Side-chain choices in a nanobody against ribosomal protein bS6

How does a binder cover a surface where greasy side chains lie among charges of both signs? Burying the first is rewarded, while burying the second without a partner is costly. That was the problem posed by the strands and adjoining loop of small ribosomal subunit protein bS6 from Candidatus Gottesmanbacteria. All structures and changes in binding described here were computed, and none was measured.

The target sequence was: MQRKYELMLVLRPDFGIEEKPIREFVKKVSGDREVVELTIMGKKRLAYTIKKQTEGVYVAVTIAGPALKVVELEKQFKQGTDVLRYLLIVKE

The starting nanobody was: ELQLVESGGGLVQAGGSLTVSCAASGSFSRFIGMGWSRQAPGKERELVAEIIGSGSTRYADTVKGRFTISRDNAKNTLYLQMNSLKPEDTAMYYCAALAVNKGVRQIDTYWGQGTQVTVSG

Predicted structure:
Amino acid sequence: MQRKYELMLVLRPDFGIEEKPIREFVKKVSGDREVVELTIMGKKRLAYTIKKQTEGVYVAVTIAGPALKVVELEKQFKQGTDVLRYLLIVKE
Amino acid sequence: ELQLVESGGGLVQAGGSLTVSCAASGSFSRFIGMGWSRQAPGKERELVAEIIGSGSTRYADTVKGRFTISRDNAKNTLYLQMNSLKPEDTAMYYCAALAVNKGVRQIDTYWGQGTQVTVSG
């Protein structure tokens, strides 16, 4: 019932590196799950151009709560322009 | 910690085919994405093909229908099959990756040193 996830995000570079906007975004994505840990790694060069961007803001998030449906998460990220790439890892 | 090593480059006649490979080794957890870029003399580096963790692929318009990217997860090897090669495909081909490092909660980017592909007319 309770699940723990690591969500790795690469955000568009003009998203910025400020914690408040990033935490608000992550809370929106997490829904009714707890954001256990948020690490803003900063703005870094991409290995290759993604959606015409050469840089991205790298963020790691630990989320705990009800199971995430990967299909719903993918759909959410495809509809927006904020997330260049992501990776969801089930921890438990 | 992740190391990328390209191989398979060489000289090939126009209209021919060539497969380049990128072997990934070292300590890492997962790939967010991997891709091939190329740089011809006097030109900017351009993305040729990408494959992401879900298996979805993307190609530059200049290579669509001629190039195929694939990955062998068991061998941790990325491939680029290049068919119907043209002199304009002559470039240094670089493997690149976005990966999560093993044992740490961190995302990094990695590049290989490249493999030369030369297409003669």

Residues are numbered sequentially along each chain, not by an antibody scheme. In the starting model, the binder's CDR3 lay across the target's strands, while CDR and framework residues gathered around A47 and Y48 of the target's loop. Each round made one mutation in the baseline, the best design so far, and only improvements were carried forward.

The first round made R30→Y in CDR1, where arginine only grazed target L87 and I89. Predicted binding improved, and Y30 entered the baseline. The tyrosine packed against both residues, probably because a broad ring suits an aliphatic patch better than a flexible, charged chain does.

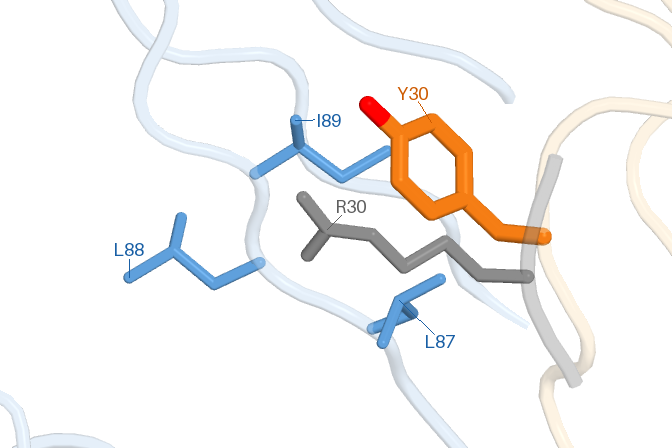
R30→Y beside target L87 and I89, with the old side chain gray, the new one orange and target residues blue. Throughout, dashed lines are the polar contacts of just the one model drawn; the description keeps to bonds found in a majority of the models.

Next came R105→N in CDR3. In this baseline the arginine lay against target E6 and M8 and formed a salt bridge with E6. The calculation strongly disfavored the mutation and could not place the binder reliably. Asparagine presumably lacked both the reach and the charge to engage that acidic region.

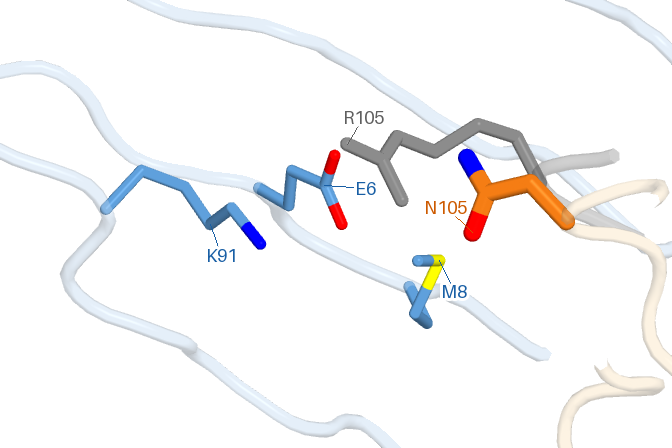
R105→N with target E6, M8 and K91.

D108→M, also in CDR3, replaced an aspartate that was paired with target K44. Predicted binding was reduced. Methionine found no stable partner, and binder I107 and W111 lost their hydrogen bonds to target K44 and A47, respectively. The salt bridge may have helped hold this whole stretch in register.

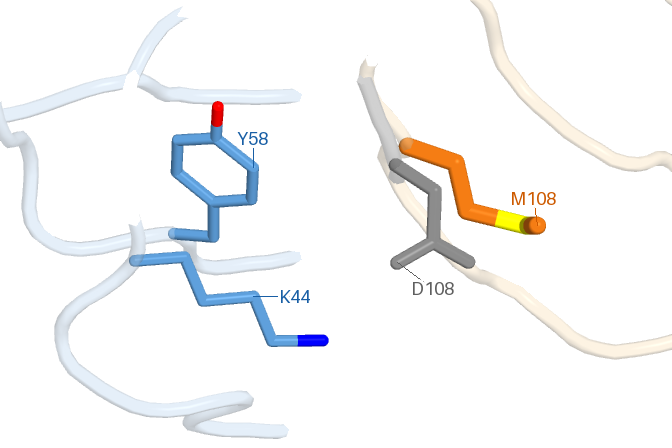
D108→M with target K44 and Y58.

In CDR2, G53→S changed a glycine that had no consistent contact with the target. The modelled interface improved, and S53 was kept. Serine merely brushed target L87, so the contacts did little to explain the gain.

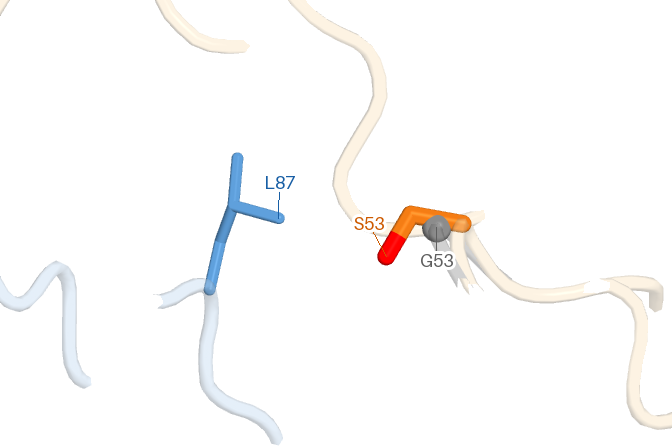
G53→S beside target L87.

I107→L moved a branch point in CDR3. The isoleucine rested on target M8, M41 and Y58 and made a backbone hydrogen bond to K44. Predicted binding was essentially unchanged, and I107 stayed. Of those contacts, leucine retained M41 and Y58. Binder L98 gained target V10, while binder M34, A96 and W111 lost contacts with the target's loop. The site appeared to tolerate either isomer, with some rearrangement.

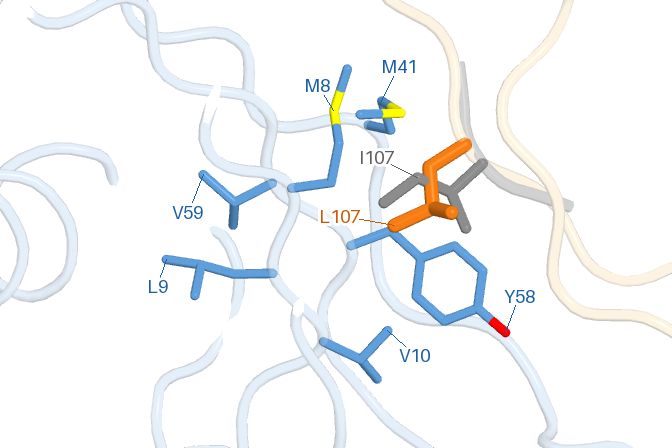
I107→L among target M8, V10, M41 and Y58.

The following round made E50→P in CDR2. This glutamate lay against target Y48, hydrogen-bonded to it and formed a salt bridge with target R85. Predicted binding was greatly reduced, and no dependable bound arrangement emerged. Proline can supply neither polar interaction, and it may also have distorted the backbone.

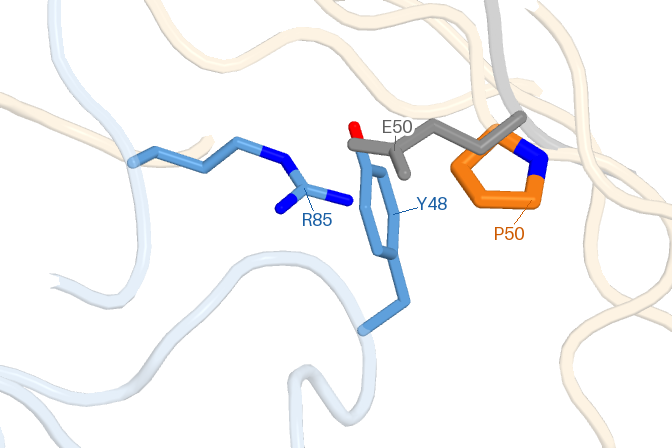
E50→P, overlaid on the earlier pose, with target Y48 and R85.

L98→V shortened a CDR3 side chain that leaned on target Y58. The modelled interface deteriorated sharply, leaving the binder's position uncertain. Valine is also hydrophobic, so the likely difficulty was its shorter reach or its branching next to the backbone.

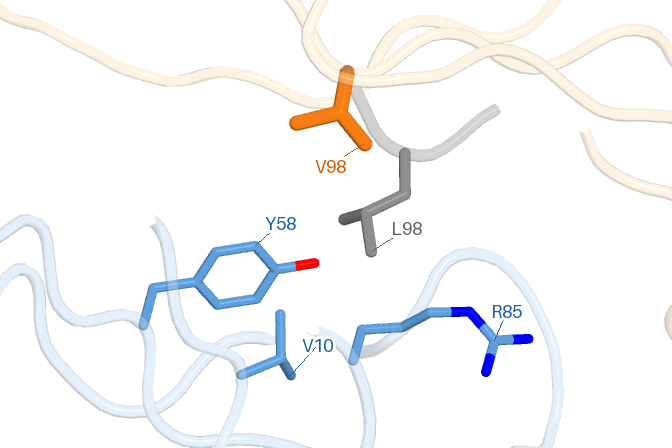
L98→V with target V10, Y58 and R85.

V104→Y put a ring at a CDR3 position where valine made no lasting target contact. The calculation had no clear preference, and the baseline stood. Tyrosine found no steady partner either, which suggested that it remained in solvent.

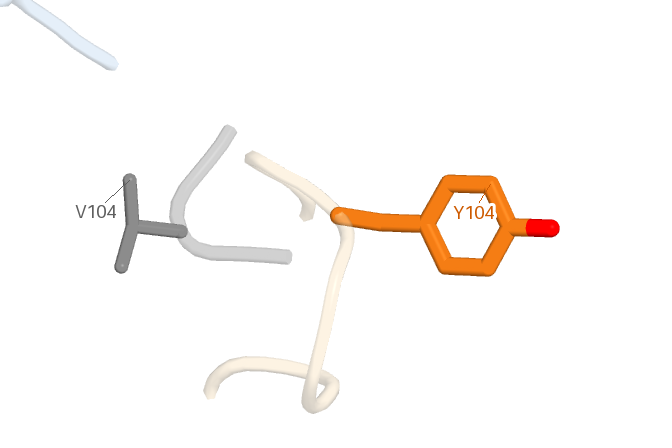
V104→Y, with the old binder overlaid on the new pose and no target residue near enough to draw.

The same unengaged valine was then changed by V104→M. Predicted binding was again about level, so valine remained. Methionine did reach target E6, M8 and I89, but the backbone hydrogen bond between binder M34 and target Y48 disappeared. The gain and the loss may have cancelled.

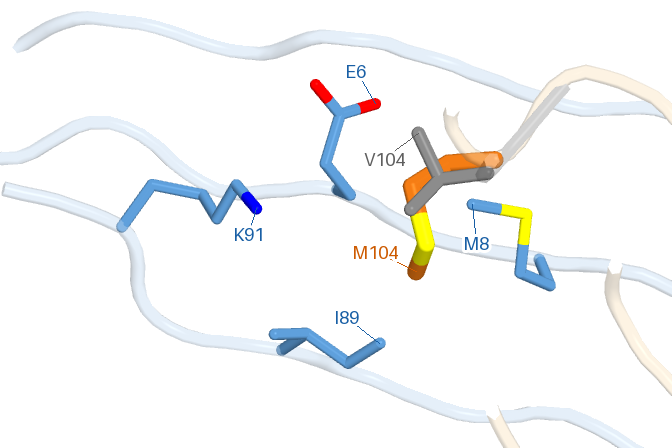
V104→M with target E6, M8, I89 and K91.

Further along CDR3, T109→P replaced a threonine touching target L46, A47 and Y58. The calculation favored it, and P109 joined the baseline. Proline contacted only A47, on which binder L98 now settled too. A compact residue may have let its neighbours seat better, even while touching less of the target itself.

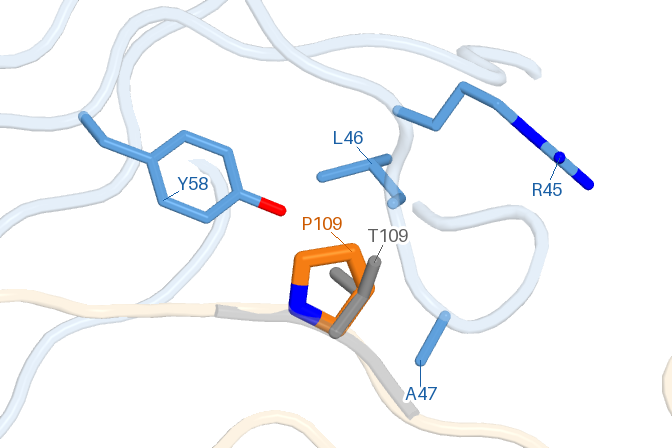
T109→P with target L46, A47 and Y58.

G35→Y added a large side chain in CDR1, where glycine lightly touched target Y48. Predicted binding fell steeply, and the model gave no trustworthy placement. There was probably no room for a ring so close to the target's loop.

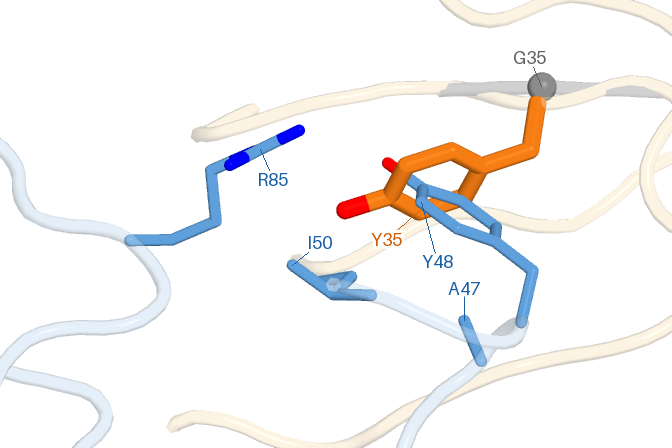
G35→Y, overlaid on the earlier pose, with target A47, Y48, I50 and R85.

R105→Q returned to the CDR3 arginine. In this baseline it formed salt bridges with target E6 and E37, packed against E37 and A60, and hydrogen-bonded to T39, T62 and the A60 backbone. The mutation was heavily disfavored by the calculation. Glutamine just skimmed target T39 and M41, and binder R58 lost its hydrogen bond to the target's T49 backbone. Both neutral amides had now fared poorly, suggesting that this site called for arginine's length, charge and spread of hydrogen-bond donors.

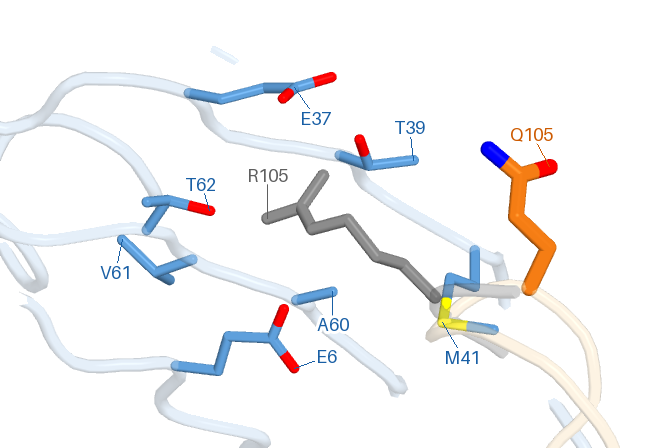
R105→Q among target E6, E37, T39, M41, A60 and T62.

R58→D reversed a charge in CDR2. The arginine hydrogen-bonded to the backbone of target T49 but also sat near the positive charge of target R85. The modelled interface deteriorated. Aspartate made no persistent contact, and binder R105 lost its hydrogen bond to target T62. Reaching the backbone apparently mattered more than relieving the repulsion.

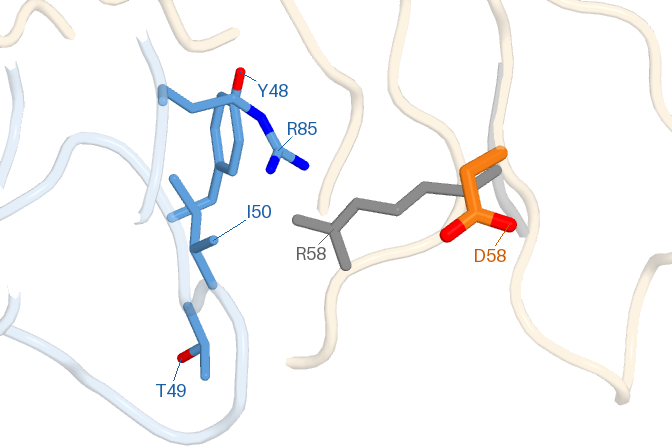
R58→D with target Y48, T49, I50 and R85.

P109→V exchanged the CDR3 proline resting on target A47 for a branched residue. Predicted binding was much reduced. Valine touched target L46 as well as A47, but binder L98 came off A47 and binder R105 lost its bond to target T62. Extra width here may have shifted the rest of CDR3.

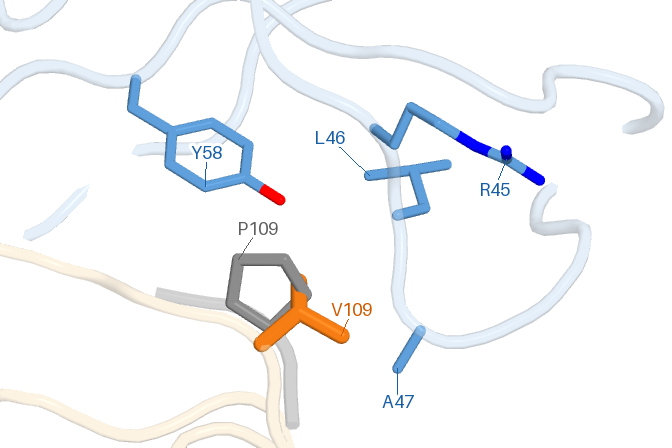
P109→V with target L46, A47 and Y58.

Back in CDR1, G33→R altered another glycine in glancing contact with target Y48. The calculation disfavored this by a wide margin and yielded no convincing complex. Crowding was a plausible cause, perhaps compounded by repulsion from target R85.

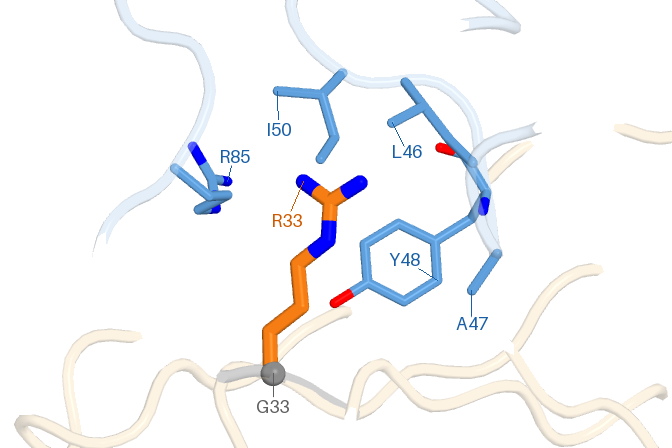
G33→R, overlaid on the earlier pose, with target A47, Y48 and R85.

P109→A removed the proline ring that lay on target A47. Predicted binding was about the same, and proline was retained. Alanine likewise touched only A47, which implied that compactness mattered more here than proline's rigid backbone.

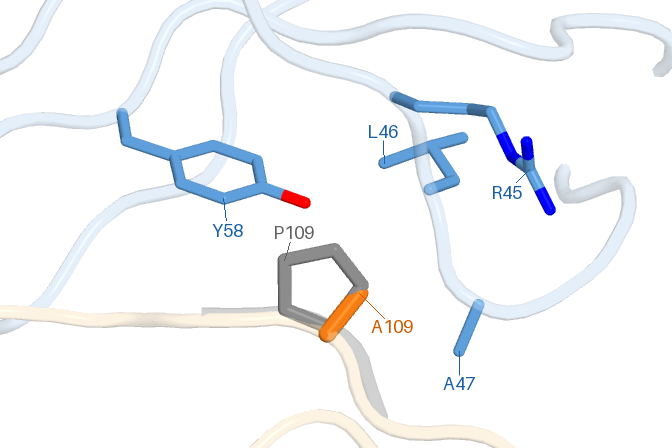
P109→A with target L46, A47 and Y58.

G35→E placed an acid at the CDR1 glycine bordering target Y48. The modelled interface deteriorated severely, with no reliable docking. Since tyrosine had fared similarly, lack of space seemed a better explanation than charge alone.

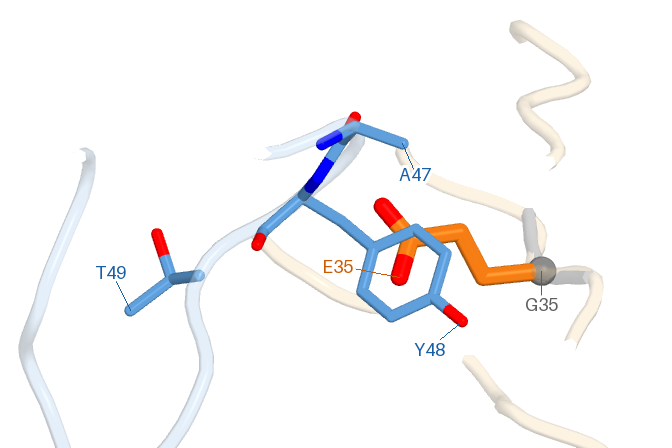
G35→E, overlaid on the earlier pose, with target A47, Y48 and T49.

With P109→M, a long, flexible chain replaced the proline against target A47. A large reduction in predicted binding followed. Methionine touched target L46 and A47, and binder L98 traded A47 for target V10 and R85. Binder A96 also left A47, and binder M34 lost its hydrogen bond to target Y48. Threonine, valine and methionine all reached L46 and all trailed proline, consistent with bulk here unsettling the fit around A47.

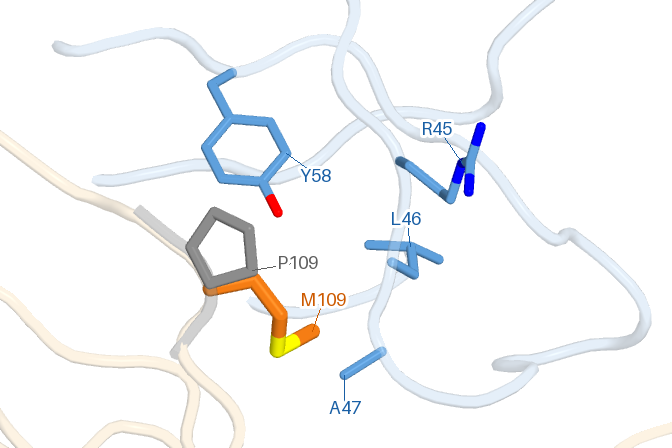
P109→M with target L46, A47 and Y58.

K102→L changed a CDR3 lysine that had no regular partner on the target. Predicted binding improved, and L102 was adopted. Leucine packed against target E6 and I89, probably extending the buried surface over the isoleucine and the nonpolar stem of the glutamate.

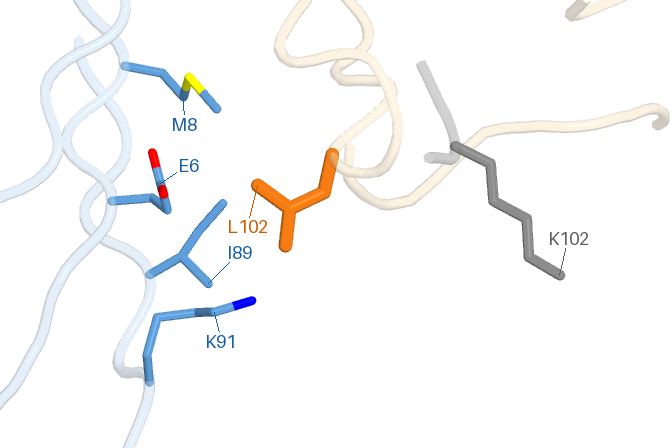
K102→L, with the old binder overlaid on the new pose, beside target E6, M8, I89 and K91.

The best design overall thus combined R30→Y, G53→S, T109→P and K102→L. Its predicted binding was greatly improved over the start, and its interface was modelled with confidence.

Its sequence was: ELQLVESGGGLVQAGGSLTVSCAASGSFSYFIGMGWSRQAPGKERELVAEIISSGSTRYADTVKGRFTISRDNAKNTLYLQMNSLKPEDTAMYYCAALAVNLGVRQIDPYWGQGTQVTVSG

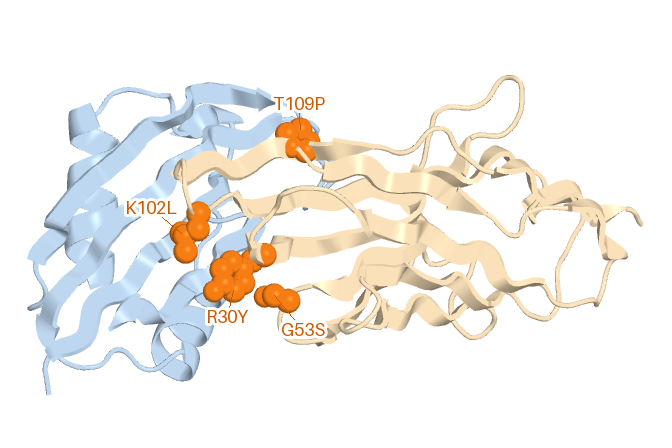
The whole final complex, with the target pale blue, the binder pale orange and the side chains that differ from the start as orange spheres.

What, then, did this target want from a binder? The predictions favored a matching partner for its charges: binder R105 for target E6 and E37, binder E50 for target R85 and nearby Y48, and binder D108 for target K44. They also preferred arginine to aspartate at binder position 58, where it reached the target's backbone. Between these anchors they favored nonpolar cover, with an aromatic ring at binder position 30 over target L87 and I89, leucine at 102 against target I89, leucine at 98 against target A47 and Y58, and isoleucine or leucine at 107 over target M41 and Y58. Serine was preferred to glycine at binder position 53, while 104 tolerated both replacements tried.

Around target A47 and Y48, the predictions favored a close approach with compact residues, meaning glycine at binder positions 33 and 35 and proline or alanine at 109. The changes to avoid, by these calculations, were adding bulk beside that loop, shortening binder L98, and neutralizing or reversing the charged anchors.